# Substitutions in an antibody Fv designed against a HEPN domain-containing protein

The target was a HEPN domain-containing protein: MASKELNAAQHAQTAQDFLTASDREFAAGDHLQGSEKLYGAATQAIIALCQQRGWRYKSHRAMQQAVTALAREYDDPFIVSGYDSAQRFHENFFHDNLEDYEIEASRPAVHQFVARLLDILDGGQSGG

The starting Fv, numbered sequentially along each chain, was: VH: EVQLVQSGAEVKKPGSSVKVSCKASGGTFSDYIISWVRQAPGQGLEWMGGIVPKNGTTNYAQKFQGRVTITADESTSTAYMELSSLRSEDTAVYYCARRPLFLYIEDVPSVSWGQGTLVTVSS VL: NFMLTQPHSVSESPGKTVTISCTRSSGILLRLNLYWYQQRPGSAPTTVIYRGSFRPSGVPDRFSGSIDSSSNSASLTISGLKTEDEADYYCQSVGLYWNLGVFGGGTKLTVL

Computed backbone of the complex, before any changes:
């Protein structure tokens, strides 16, 4: 009976699968679905870390607090700016407000954000 | 398509240092990570460390911390690995490898390997 | 800290299918972090699978990669086995941003 929440490992894999799905959607010209997959990848990575840490994760506020805490813990302000980029893609899903050049300039930041959080999940190094 | 061309074989005495070069031909270091991997005779592959040439960030395997220095020159698309205080156990083929920094594009080239540089450490 | 465990050797006849496993000891074996390399005697390694299941240009489609999350392992499958496939095969798990690579111990494939 599998009605329980996904665990941290499953969320981490889902984050990577969403990055792949985003690339596929953008290549197919579906920029809104590509944008929502990028945001989904970022949130899945945050959820995985929150579960590992015993932090709350079931609200936008909880996710923002987690991102801020991680950025401080690792002295890495790109954790915050990467999450900001993911939120811009979430807004684009609803508003179709990013031009192609903005999408291409911002996609790497979300990929790097997800990669950074998954490295942290796996015991990655900090600046301190 | 991208070729990584390494410097030639070297014979070194214990206690000395070796510096191996790795030049990207037909490509660039932009948006890549350059790794150094060695293989002792009859043994498997062992990661030594790597560099992000764009900003100079390095990371070294704990086993080599303090003995290995990895550098890169973006203007010549060349990376270097220097291993000091050589011992006979450091006899190996040393490889460089180039891996994409970004993973968002499925058609980004995979890992490219240099041809290897044999370093022999003997009296 | 984790290890990647591969069988020391495998053998199979031409035309058959072989599967080489790579099991991660602790933590998660993530698909996009996984690479497979082929190394023929006296040669540098070459990449046969990247990001878990993708083939570089020039690698035949009889090479395939997969991950089984329940066993925390990856598999390299070579179908239609040819004598030229005789080589050592290594898996690697590497962080996306930090190049903290771990190699499996390698598997010698013999084609009889």
């Amino acid at each position: 009976m599998a009605s329980k929440e996904l665990n941290a490992a499953q969320h981490a894999q889902t984050a990577q699968d969403f990055l792949t799905a985003s690339d596929r959607e953008f290549a197919a010209g579906d920029h809104l679905q590509g944008s929502e997959k990028l945001y989904g990848a970022a949130t899945q990575a945050i959820i995985a870390l929150c579960q590992q840490r015993g932090w709350r994760y079931k609200s936008h506020r909880a996710m923002q607090q987690a991102v801020t805490a991680l950025a401080r813990e690792y002295d890495d302000p790109f954790i915050v700016s990467g999450y900001d980029s993911a939120q811009r893609f979430h807004e684009n899903f609803f508003h179709d407000n990013l031009e192609d050049y903005e999408i291409e300039a911002s996609r790497p930041a979300v990929h790097q954000f997800v990669a950074r959080l998954l490295d942290i999940l796996d015991g990655g190094q900090s600046g301190g | 398509e991208v070729q990584l061309v390494q410097s030639g074989a070297e014979v070194k005495k214990p206690g000395s240092s070796v510096k191996v070069s790795c030049k990207a031909s037909g490509g660039t270091f932009s948006d890549y990570i350059i790794s150094w991997v060695r293989q002792a005779p009859g043994q498997g592959l062992e990661w030594m460390g790597g560099i992000v040439p764009k900003n100079g960030t390095t990371n070294y395997a704990q086993k080599f911390q303090g003995r290995v220095t990895i550098t890169a020159d973006e203007s010549t698309s060349t990376a270097y690995m220097e291993l000091s205080s050589l011992r006979s156990e450091d006899t190996a083929v040393y490889y460089c490898a180039r891996r994409p920094l970004f993973l968002y594009i499925e058609d980004v080239p995979s890992v490219s390997w240099g041809q290897g540089t044999l370093v022999t450490v003997s009296s | 800290n984790f290890m990647l465990t591969q069988p020391h050797s495998v053998s199979e006849s031409p035309g058959k299918t072989v599967t080489i496993s790579c099991t991660r000891s602790s933590g998660i074996l993530l698909r996009l972090n996984l690479y497979w390399y082929q190394q023929r005697p006296g040669s540098a390694p070459t990449t046969v699978i990247y990001r878990g299941s993708f083939r570089p240009s020039g690698v035949p489609d009889r090479f395939s990669g997969s991950i089984d999350s329940s066993s925390n392992s990856a598999s390299l499958t070579i179908s239609g086995l040819k004598t030229e496939d005789e080589a050592d095969y290594y898996c690697q798990s590497v962080g996306l941003y930090w190049n903290l690579g771990v190699f499996g111990g390698g598997t010698k494939l013999t084609v009889l």

All structures were predicted, and the binding outcomes were computed from their interfaces rather than measured.

Step 1. Light Asn33 to His, in CDR-L1, gave a poorer predicted binder than the starting design. Asn33 had formed a hydrogen bond with target Gln16. The variant could not be placed reliably on the target, so its contacts were unknown, but the larger imidazole ring may have been hard to accommodate.

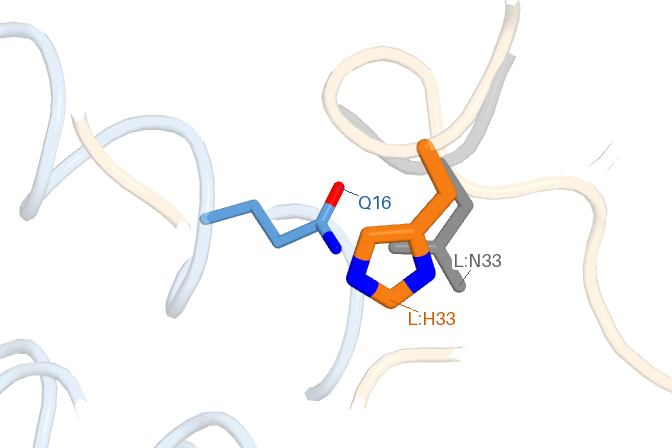
Light Asn33 to His near target Gln16, overlaid on the earlier design's pose, with the old side chain in gray, the new one in orange and target residues in blue. These views use one predicted model apiece and draw its polar contacts as dashes; a bond that most other predictions lack is treated as absent in the text.

Step 2. With light Leu30 to Trp, also in CDR-L1, predicted affinity fell. Leu30 had rested against target Ala12, Gln13, Gln16 and Leu118, all in helices. No dependable pose emerged for the variant; a bulky indole probably fitted poorly in a space that suited a branched aliphatic side chain.

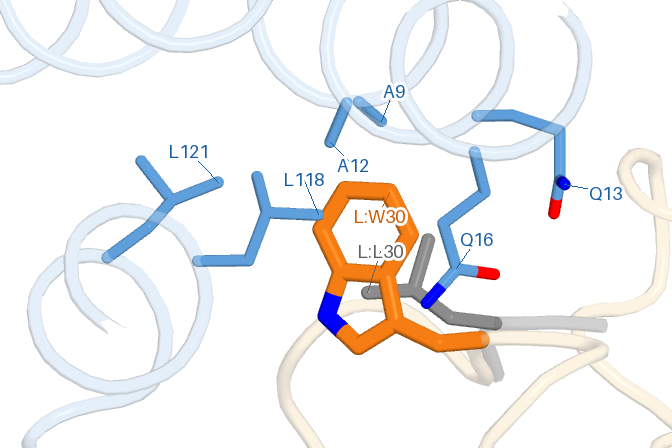
Light Leu30 to Trp, overlaid on the earlier pose, with target Ala9, Ala12, Gln13, Gln16, Leu118 and Leu121.

Step 3. Light Leu30 to Ser was predicted to impair binding, and its pose was again uncertain. A short, polar serine would be unlikely to replace the packing of leucine against target Ala12 and Leu118. Together with step 2, this suggested a need for a hydrophobic residue of moderate size.

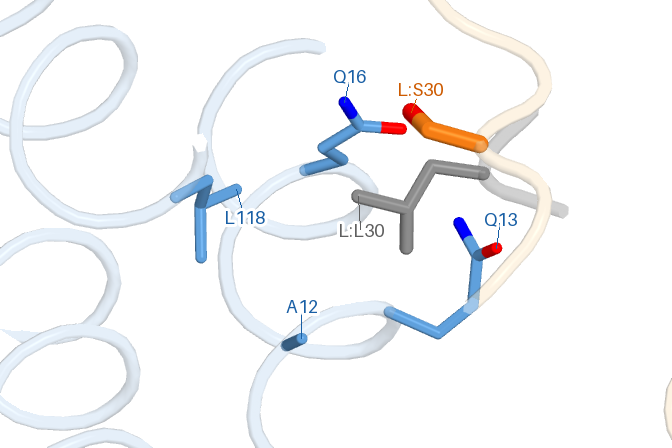
Light Leu30 to Ser, overlaid on the earlier pose, with target Ala12, Gln13, Gln16 and Leu118.

Step 4. Heavy Glu106 to Tyr, in CDR-H3, ranked better and was carried forward. Neither residue touched the target consistently at this stage, although light Tyr97 gained packing against target Ala115. Removing a negative charge near target Asp23 may have helped, but direct contacts did not explain the result.

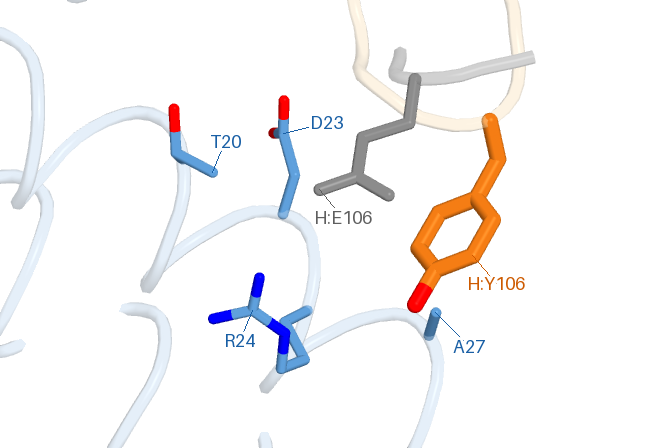
Heavy Glu106 to Tyr, with target Thr20, Asp23, Arg24 and Ala27.

Step 5. After light Asn99 to Pro, in CDR-L3, predicted affinity rose, and the substitution joined heavy Tyr106 in the best design so far. Position 99 had no persistent target contact before or after, and neighbouring light Trp98 lost a backbone hydrogen bond to target Asp119. The contacts thus offered no explanation, though proline restricts the backbone and may have steadied the loop.

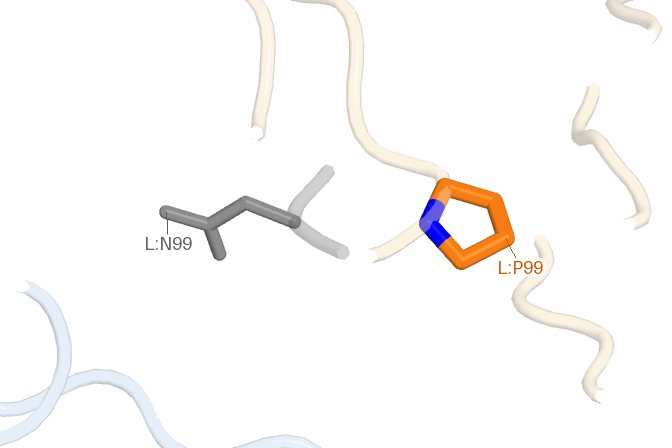
Light Asn99 to Pro, with the earlier binder overlaid on the new pose and no target residue near enough to draw.

Step 6. Light Arg31 to Met, in CDR-L1, ranked far worse than the best design so far. Arg31 had made a salt bridge with target Asp17, packed against Gln13 and formed backbone hydrogen bonds with Gln13 and Gln16. The variant had no trustworthy pose. Methionine is long and flexible but uncharged, making loss of the salt bridge a plausible cause.

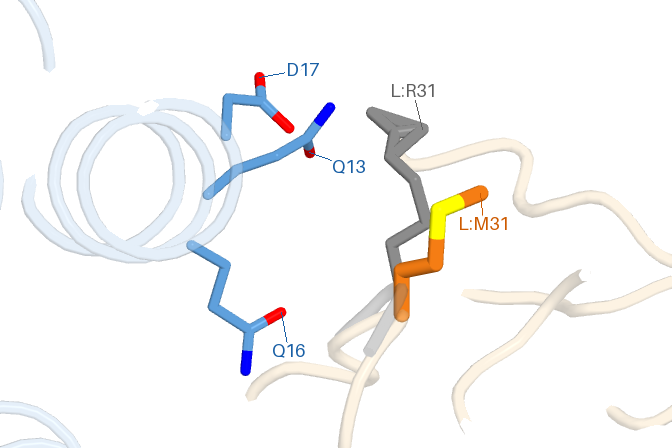
Light Arg31 to Met, with target Gln13, Gln16 and Asp17.

Step 7. Light Asn33 to Arg produced a poorer predicted binder. In place of the hydrogen bond to target Gln16, arginine formed salt bridges with target Asp119 and Asp122, and contacts appeared elsewhere, including heavy Ile105 against target Leu19. However, light Leu30 lost its packing against target Ala12 and Gln13, and light Arg31 lost its backbone hydrogen bond to Gln13. As with histidine, the extra bulk may have strained the loop, here outweighing the new charge pairs.

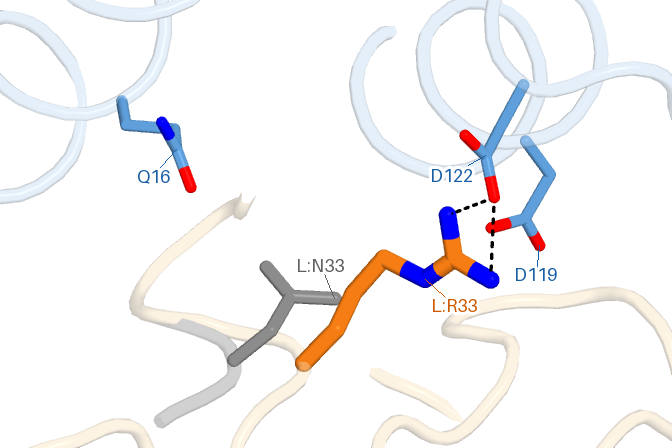
Light Asn33 to Arg, with target Gln16, Asp119 and Asp122.

Step 8. With light Arg31 to Gln, predicted affinity fell sharply. Glutamine preserved the backbone hydrogen bonds to target Gln13 and Gln16 but lost the Asp17 salt bridge and the packing against Gln13. New backbone hydrogen bonds from light Leu96 and Trp98 to target Asp119 did not compensate. Both neutral replacements therefore pointed to the importance of the positive charge.

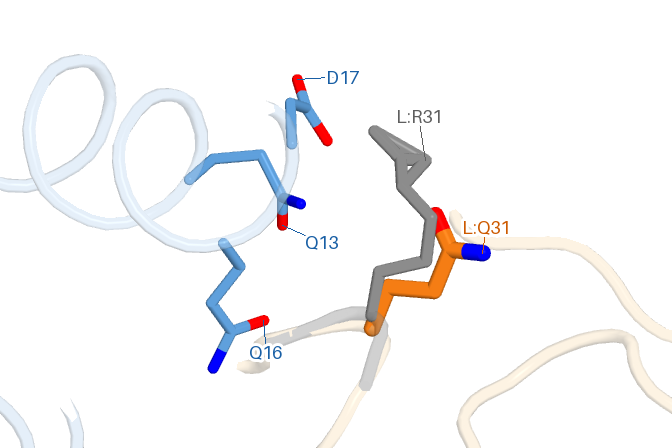
Light Arg31 to Gln, with target Gln13, Gln16 and Asp17.

Step 9. Light Tyr97 to Lys, in CDR-L3, was predicted to impair binding severely. Tyrosine had lain against target Gln112 and Ala115, whereas lysine only grazed target Asp119. A flexible, charged chain was apparently a poor substitute for a broad ring on this helix, even with an acidic residue nearby.

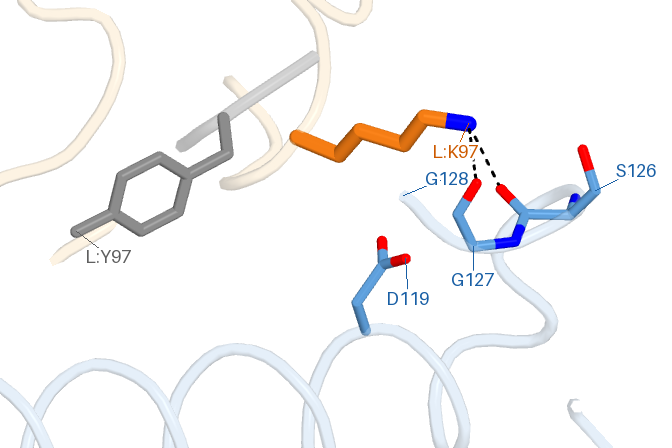
Light Tyr97 to Lys, with the earlier binder overlaid on the new pose, and target Asp119, Ser126, Gly127 and Gly128.

Step 10. Light Phe54 to Asp, in CDR-L2, ranked worse. Phenylalanine had made only marginal contact with target Thr20, and aspartate made no lasting contact, while light Arg31 gained a hydrogen bond to Thr20. These small changes did not account for the outcome.

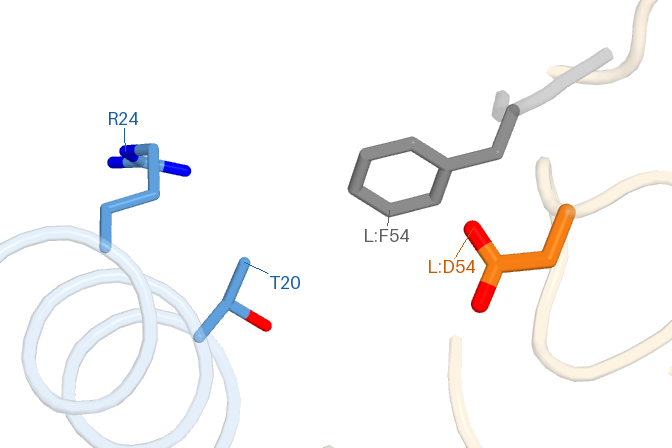
Light Phe54 to Asp, with target Thr20 and Arg24.

Step 11. Light Asn33 to Gly gave a far better predicted binder and was retained alongside heavy Tyr106 and light Pro99. Glycine gave up the hydrogen bond to target Gln16, and the gains appeared in CDR-H3: heavy Phe102 packed against target Pro108, while heavy Leu103 met target Leu19 and formed a backbone hydrogen bond with His111. Light Leu30 and Arg31 lost the same contacts as in step 7, so those losses alone could not explain the earlier decline. The contrast with histidine and arginine suggested that a small, flexible residue let the loops settle more favorably on the target.

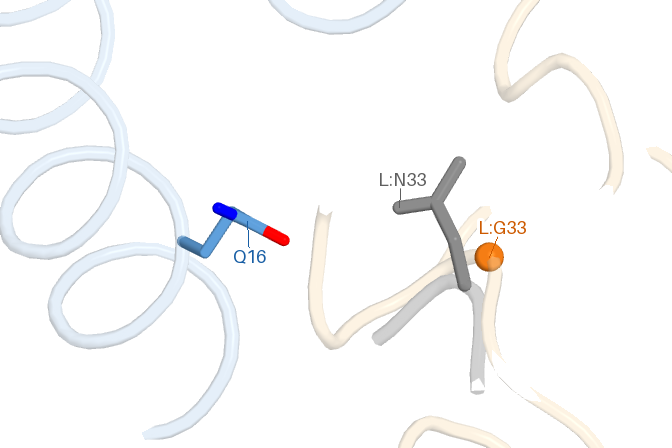
Light Asn33 to Gly, with target Gln16.

Step 12. Heavy Tyr104 to Asn, in CDR-H3, caused a large fall in predicted affinity. Tyrosine had packed against target Asp23, Arg107 and His111, and the shorter asparagine kept none of these contacts. Its neighbours also changed partners: heavy Phe102 left target Pro108 and Gln112 for Leu19 and Ala115, and heavy Leu103 left target Leu19 for Gln112. The ring probably both covered this surface and held the loop in register.

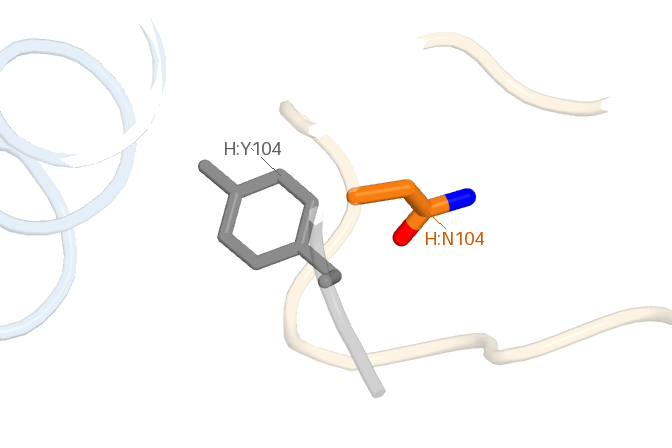
Heavy Tyr104 to Asn, with the earlier binder overlaid on the new pose and no target residue near enough to draw.

Step 13. Light Tyr97 to Ile ranked far worse. Isoleucine kept the packing against target Ala115 and Arg116 and the backbone hydrogen bond to Asp119, but did not reach Gln112. Despite some gains elsewhere, heavy Phe102 and Tyr104 lost packing against target Pro108 and His111, respectively, and heavy Tyr106 lost a backbone hydrogen bond to target Asp23. With step 9, this implied that the size and shape of the ring mattered beyond simple hydrophobicity.

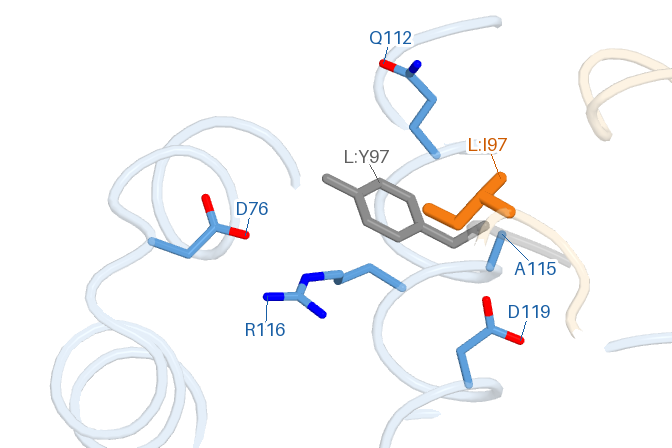
Light Tyr97 to Ile, with target Asp76, Gln112, Ala115, Arg116 and Asp119.

Step 14. Light Leu96 to Pro, in CDR-L3, yielded a much poorer predicted binder. Leucine had packed against target Ala115 and Leu118 and formed a backbone hydrogen bond with Asp119; the variant could not be positioned with confidence. Proline has less reach and no backbone amide hydrogen, so it may have disrupted both the packing and the hydrogen bonding of the loop.

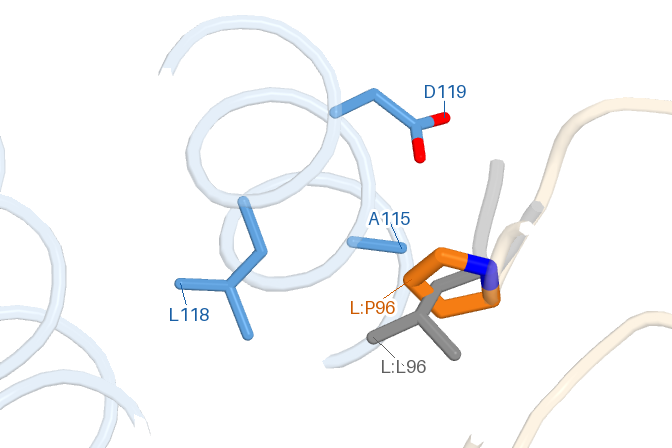
Light Leu96 to Pro, with target Ala115, Leu118 and Asp119.

The best design overall, from step 11, combined heavy Glu106 to Tyr, light Asn99 to Pro and light Asn33 to Gly, and was a far better predicted binder than the start. Its sequence was: VH: EVQLVQSGAEVKKPGSSVKVSCKASGGTFSDYIISWVRQAPGQGLEWMGGIVPKNGTTNYAQKFQGRVTITADESTSTAYMELSSLRSEDTAVYYCARRPLFLYIYDVPSVSWGQGTLVTVSS VL: NFMLTQPHSVSESPGKTVTISCTRSSGILLRLGLYWYQQRPGSAPTTVIYRGSFRPSGVPDRFSGSIDSSSNSASLTISGLKTEDEADYYCQSVGLYWPLGVFGGGTKLTVL

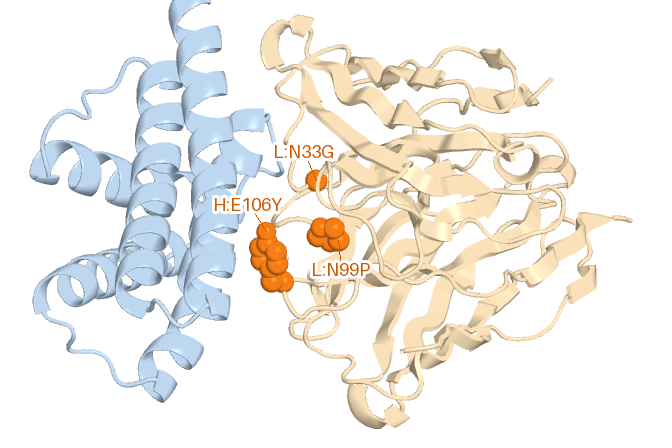
The final complex, with the target in pale blue, the binder in pale orange and side chains that differ from the start as orange spheres.

For this target, the predictions favored aromatic and aliphatic packing across its helices, supported by a well-placed positive charge. The interface was carried by tyrosine at heavy 104 against target Asp23, Arg107 and His111; tyrosine at light 97 against target Gln112, Ala115 and Arg116; leucines at light 30 and 96 against target Leu118; and arginine at light 31 paired with target Asp17. Packing by heavy Phe102 and Leu103 and a salt bridge from light Arg24 to target Asp122 were also present but were not tested by substitution.

Around these contacts, the predictions favored glycine at light 33, proline at light 99 and tyrosine over glutamate at heavy 106, which in the final model lay against target Asp23 and Arg24. They disfavored neutral replacements at light 31, non-aromatic replacements at heavy 104 or light 97, much larger or small polar residues at light 30, aspartate at light 54, proline at light 96, and bulk at light 33 even when it added salt bridges.